Nanobody variants against a bacterial putative DrsE domain protein

Target, putative DrsE domain protein: MKKFLFILTNQPYNGTDNAYNALRLAKTLKEKGEEVRIFLMNNAVDLARNSTKKPENYDVDLVAMLKELYASGAMLKVCGSCQTRCGLHAGEPYFEAEVKGSMDILSEWVRQCDQAMTF

Starting nanobody, numbered sequentially along the chain: EVQLVESGGGLVQPGGSLTLSCAASGFTVSDYLMAWYRQAPGKKRELVAGIFRDGSLYYMDSVKGRFTISRDNAKNSVYLQMNSLRAEDTAVYYCARGAYTPTGTSPTFHWGQGTLVTVSS

This is the structural model for those sequences.
């Protein structure tokens, strides 16, 4: 079992499939029996906020994808210092207070994982 | 001691309904992500529905609109209302207390013993 770190940095629903492809790969690797760790920073922290709603023209609910991964055992941390400054919903709480992360946690995950990928 | 006890499974016809119950002890259900999983013979266990600490919900696509997860904090219990049941819903259903990952260790789930739901004519 290999350990894969996904570092997400971009706003969900930003006109690209950046977040979708990251979560889709994470889900695929987890289904293949690999360990998946997800760290959200910058505007990607909006993925951890209930206020981020799927636009009507999208067929994929990205917050639901993240919640599925987390509920199924993927490790999730979300930049704590970004909570007040980052995203379209800056200042709003994360859906799970215990996912608040730090640069110390990210540095440990970078050291521990077999692959780290930034999206 | 964390314990989860599922009940309410049984034999039901297609289109029927069942309510599954999960009685929890050793912890408070509203402090955790609580979830229902199911496992059909020869298949991997799959996440069906979840209720997060803040009350927000998750459902797998194939059960949306048919299943409802809820919790009763006074009874320290979690429920799965299953309506419009189909043959493909046949499985052992498990209540689970979700994992926490405070420091990057692998998540630890707590599972019940499971309750069998059979949907057949």

All structures and effects on binding are computed, not measured, and reflect how a prediction model judges the interface.

Candidate 1 makes the swap Leu33→Lys in CDR1 of the starting nanobody, the initial reference. Predicted affinity is far lower. Leu33 rests against target Tyr70 and Ala71, whereas the lysine variant cannot be placed reliably. A charge is probably costly to bury against this nonpolar patch of helix.

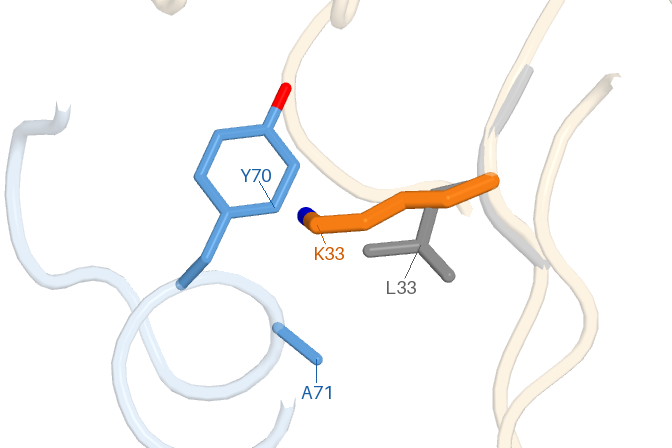
Leu33→Lys overlaid on the reference pose, with the old side chain gray, the new one orange and target Tyr70 and Ala71 blue. Only one of the repeated predictions is pictured each time, with dashes for its possible hydrogen bonds; the description keeps to bonds found in a majority of the models.

Candidate 2, Phe109→Thr in CDR3, is predicted to destabilize the complex greatly. The ring lies over target Gly73, and with threonine no dependable binding mode emerges. Glycine leaves its backbone accessible to a broad, flat side chain, and threonine may be too short to cover it.

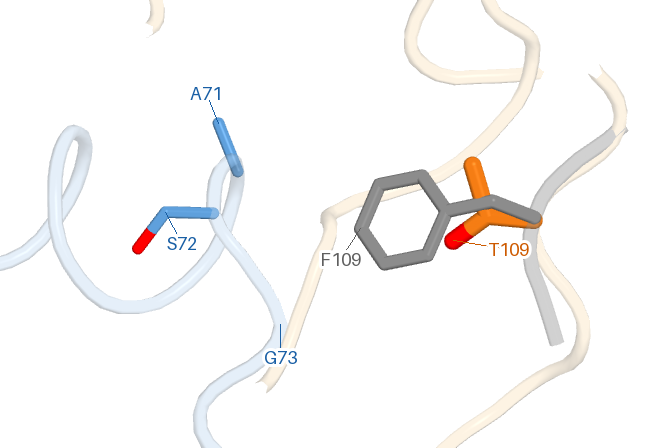
Phe109→Thr overlaid on the reference pose, beside target Ala71, Ser72 and Gly73.

Candidate 3 carries Asp54→Thr in CDR2, and predicted affinity is much higher. Aspartate hydrogen-bonds to target Asn50; threonine instead bonds to the backbone of target Phe95 and sits against Phe95 and Glu96. Nearby, new hydrogen bonds link binder Ser56 to target Asn50, and the backbones of binder Arg53 and Leu57 to target Glu96 and Lys67, respectively. Trading a negative charge beside Glu96 for a hydrogen-bond donor plausibly lets the loop settle. This becomes the reference.

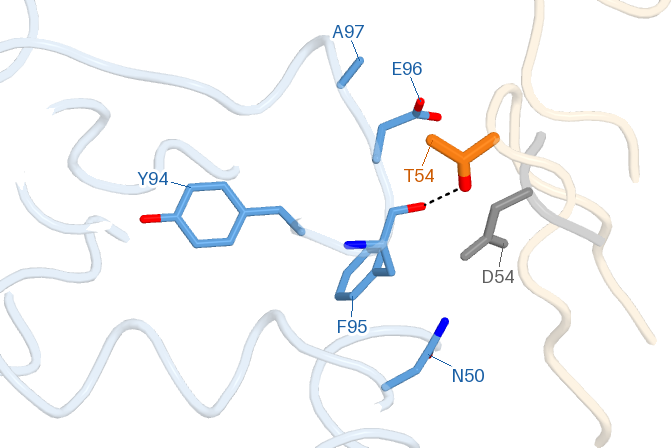
Asp54→Thr with target Asn50, Phe95 and Glu96.

Candidate 4 combines Phe52→His + Gly104→Met. The pair is predicted to destabilize the complex severely. In the reference, Phe52 of CDR2 nestles among target Lys67, Tyr70, Phe95 and Glu96, while Gly104 of CDR3 only grazes target Arg37, Met75 and Gln112. The variant's placement is uncertain. A more polar ring may suit that partly aromatic pocket poorly, or methionine may crowd CDR3.

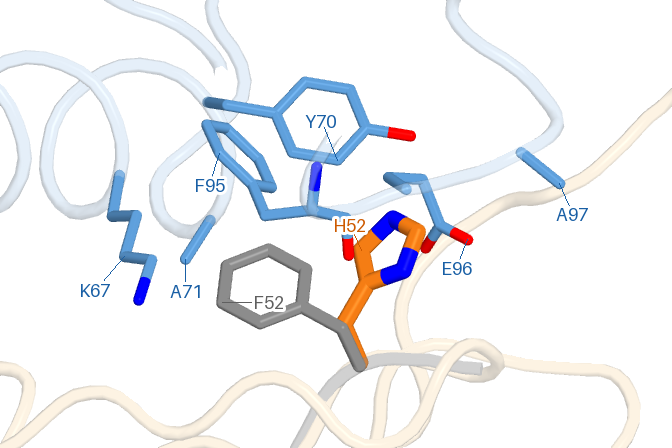
Phe52→His overlaid on the reference pose, among target Lys67, Tyr70, Phe95 and Glu96.

With Arg53→Asn + Ser56→Leu in CDR2, candidate 5 has far lower predicted affinity. Arg53 lies against target Glu96 and forms a salt bridge with Glu98, and Ser56 hydrogen-bonds to target Asn50 and Lys67. The model finds no convincing arrangement for the variant. Asparagine lacks the charge and leucine the hydroxyl, but their effects cannot be separated.

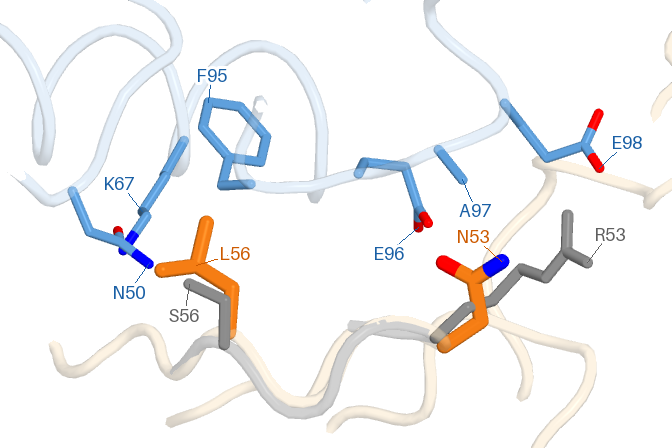
Arg53→Asn + Ser56→Leu overlaid on the reference pose, near target Asn50, Lys67, Glu96 and Glu98.

Candidate 6, Gly98→Ile + Ser106→Leu in CDR3, is predicted to stabilize the complex. Gly98 has no consistent partner, while isoleucine reaches target Ala71. Ser106 merely brushes target Glu35, while leucine lies against both Glu35 and Met75. Binder Leu33 and Tyr100 gain contact around target Tyr70, though binder Phe109 loses its packing against target Ser72. Added nonpolar surface probably helps, but neither swap can be credited alone. Both carry forward into the new reference.

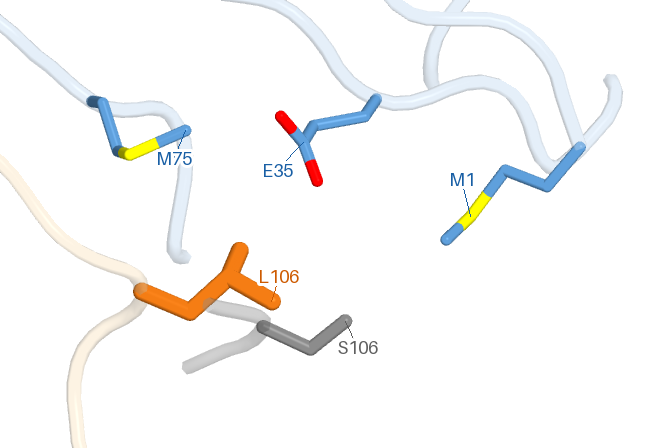
Ser106→Leu with target Met1, Glu35 and Met75.

Candidate 7 introduces Thr54→Val + Thr105→Met, and predicted affinity is lower. Valine still touches target Phe95 but loses the bond to its backbone and the packing against Glu96. Binder Ser56 also lets go of target Asn50. Position 105 in CDR3 only skims target Met75 either way, so the missing hydroxyl at 54 is the likelier, though unproven, cause.

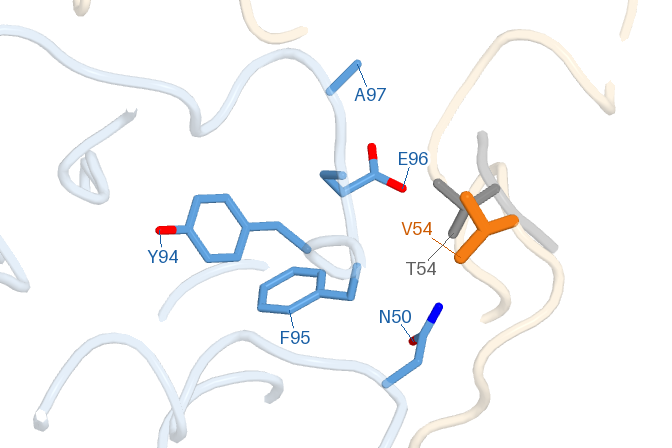
Thr54→Val beside target Asn50, Phe95 and Glu96.

Candidate 8, Thr54→Lys, leaves predicted affinity about the same. Lysine stays against target Glu96 and hydrogen-bonds to the backbone of Tyr94 in place of Phe95. This target loop seems to accept donors of quite different lengths. The reference keeps threonine.

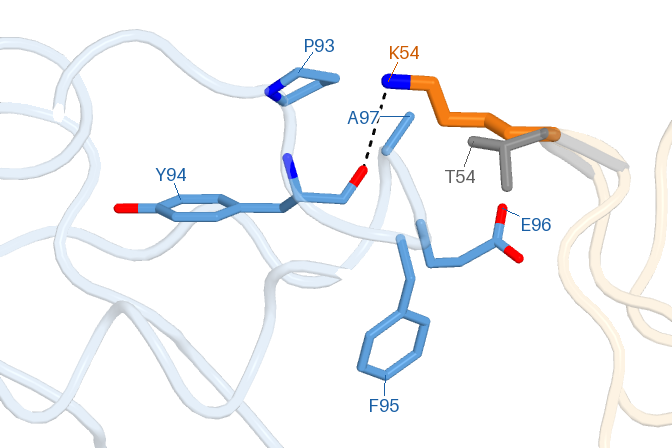
Thr54→Lys beside target Tyr94, Phe95 and Glu96.

Candidate 9 pairs Phe52→Lys + Arg53→Tyr and is predicted to destabilize the complex sharply. The swaps remove the ring seated by target Tyr70 and Phe95 and the charge paired with target Glu98, and no trustworthy pose results. As in candidate 4, losing Phe52 is a plausible cause, confounded by a second swap.

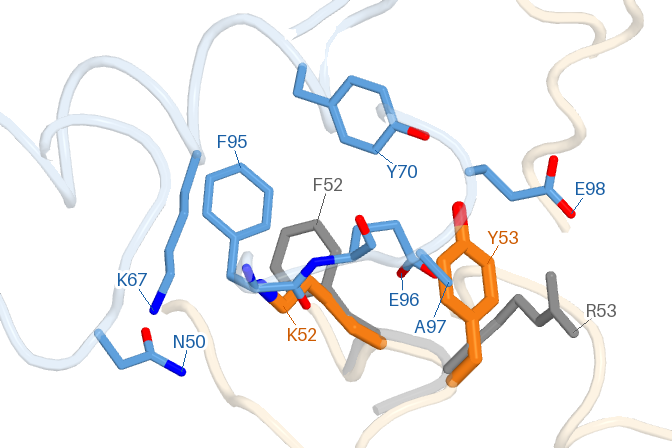
Phe52→Lys + Arg53→Tyr overlaid on the reference pose, with target Tyr70, Phe95, Glu96 and Glu98.

For candidate 10, Leu33→Tyr + Thr54→Ser, predicted affinity is much lower. Serine preserves the bond to the target Phe95 backbone, but tyrosine finds no lasting contact where leucine meets target Tyr70 and Ala71. Binder Ile98 also comes off target Ala71, and binder Tyr100 off Gly73 and Ala74. This suggests that a bulky ring at 33 fits poorly and disturbs CDR3, although serine's reduced packing may contribute.

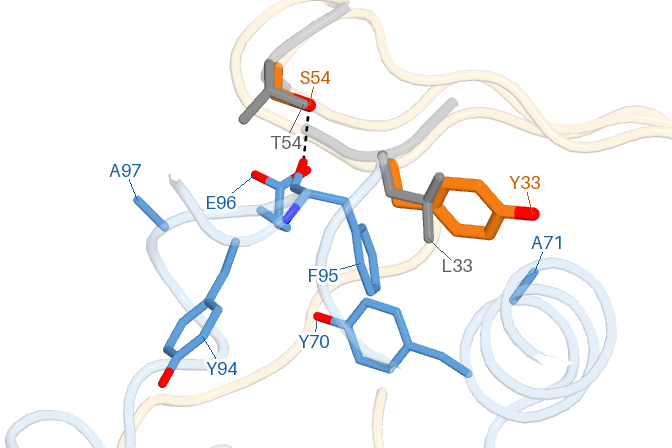
Leu33→Tyr + Thr54→Ser with target Tyr70, Ala71, Phe95 and Glu96.

Candidate 11 makes Tyr100→Phe in CDR3, with little change in predicted affinity. Tyrosine hydrogen-bonds to the backbone of target Tyr70 and Ala74 and rests on Tyr70, Gly73 and Ala74. Phenylalanine retains only the Tyr70 packing, and the contacts of binder Ile98 with target Ala71 and binder Pro102 with target Lys77 lapse. The hydroxyl appears dispensable, perhaps because its bonds just repay the cost of shedding water. Tyr100 stays.

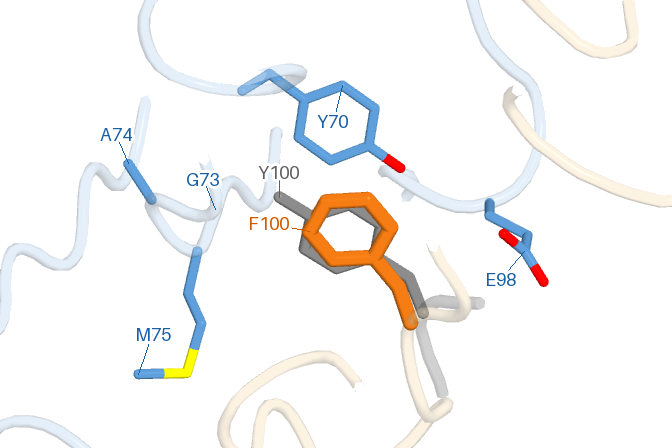
Tyr100→Phe near target Tyr70, Gly73 and Ala74.

Candidate 12, Pro102→Gln in CDR3, is predicted to be roughly neutral. Proline's backbone hydrogen-bonds to target Lys77, whereas glutamine makes only glancing contact with target Lys77, Glu98 and Ile105. That bond seems to contribute little, and the reference stands.

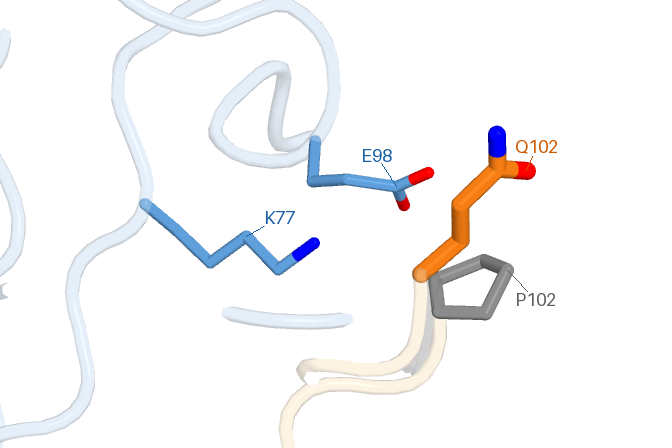
Pro102→Gln near target Lys77 and Glu98.

Candidate 13 carries Arg53→Glu + Thr105→Leu. Predicted affinity is essentially unchanged. Glu53 keeps the backbone bond and packing with target Glu96, but gives up the salt bridge and puts like charge near target Glu96 and Glu98. Position 105 remains at the fringe of target Met75. Binder Ile98 slips off target Ala71, while binder Lys64 gains a salt bridge to target Asp61, Thr54 a backbone bond to target Glu96, and Phe109 contact with target Ser72. These gains may offset the repulsion. Neither swap is kept.

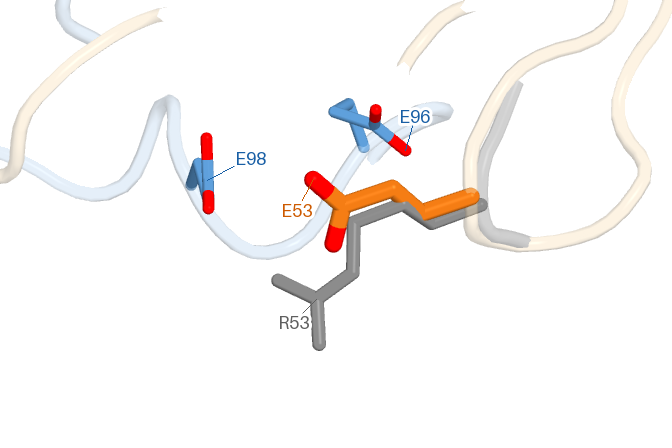
Arg53→Glu with target Glu96 and Glu98.

Candidate 14, Ser56→Gln + Ile98→Val, is predicted to destabilize the complex. Glutamine keeps the hydrogen bond to target Asn50, loses that to Lys67, and leans on Asn50 and Phe95. The shorter valine hardly reaches target Ala71, and binder Phe109 picks up target Ser72. Extra length at 56 or reduced bulk at 98 could be responsible; the contacts do not settle which.

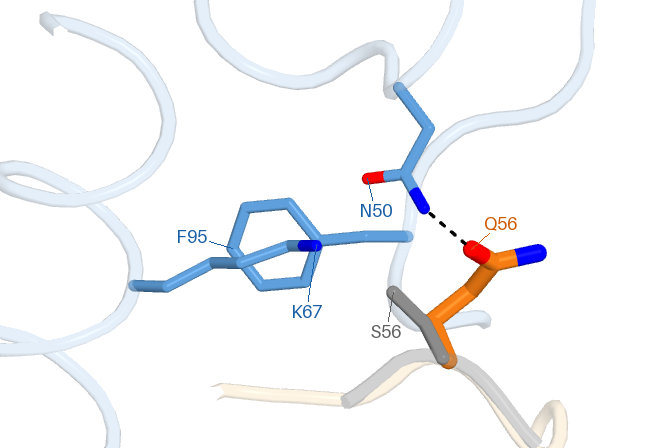
Ser56→Gln with target Asn50, Lys67 and Phe95.

Candidate 15 makes Thr101→Glu in CDR3, and predicted affinity holds about level. Threonine bonds through its backbone to target Lys77, while glutamate has no persistent contact. This again suggests that the link to Lys77 matters little. The reference retains Thr101.

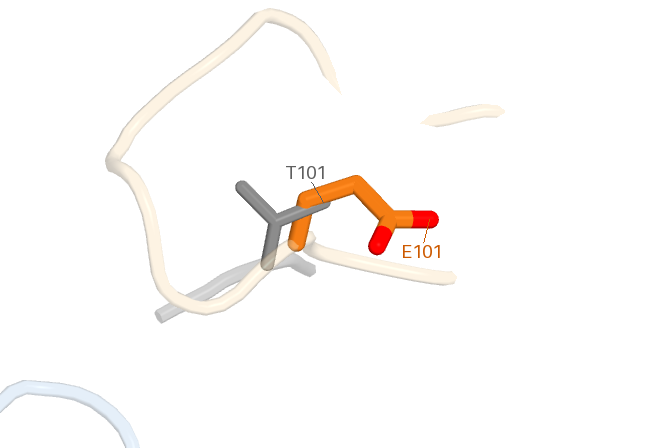
Thr101→Glu, with no target residue close enough to be drawn.

Candidate 16, Ser56→Asn, is predicted to leave the complex about as stable as before. Asparagine keeps the bond to target Asn50 and exchanges that to Lys67 for packing and a backbone hydrogen bond at target Phe95. Binder Ile98 loses contact with target Ala71. A compact polar side chain apparently has alternative partners here. The swap is not adopted.

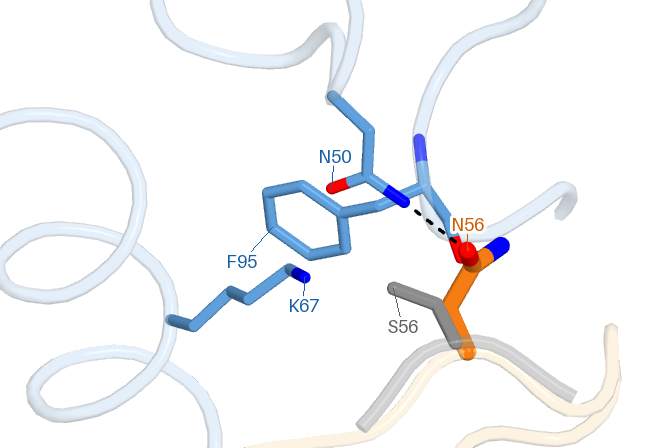
Ser56→Asn with target Asn50, Lys67 and Phe95.

The best design overall is candidate 6, carrying Asp54→Thr + Gly98→Ile + Ser106→Leu. Its interface is modelled with confidence, and its predicted affinity is far higher than that of the start.

Its sequence: EVQLVESGGGLVQPGGSLTLSCAASGFTVSDYLMAWYRQAPGKKRELVAGIFRTGSLYYMDSVKGRFTISRDNAKNSVYLQMNSLRAEDTAVYYCARIAYTPTGTLPTFHWGQGTLVTVSS

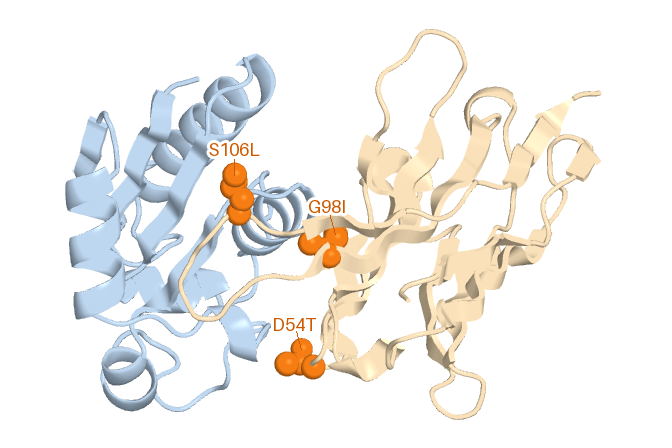
The whole final complex, with the target pale blue, the binder pale orange and the side chains of Thr54, Ile98 and Leu106 as orange spheres.

The predictions favor a binder that covers the target's Tyr70, Ala71 and Gly73 with well-fitted nonpolar side chains: leucine at 33, phenylalanine at 109 and, judging from paired swaps, phenylalanine at 52. Ile98 and Leu106 together extend this cover at target Ala71 and Met75, and either tyrosine or phenylalanine serves at 100. Binder Tyr37, Leu47 and Tyr58 also contact the same target helix but are untested.

Facing the target loop from Tyr94 to Glu96, the predictions favor a hydrogen-bond donor such as threonine or lysine at 54, and a small polar residue such as serine or asparagine at 56. Binder positions 101 and 102 tolerate the swaps tried, and the salt bridge from 53 appears replaceable. The predictions argue against lysine at 33, threonine at 109 and aspartate at 54. From paired swaps, and so less certainly, they also disfavor tyrosine at 33, polar or charged residues at 52, valine at 54, and leucine or glutamine at 56.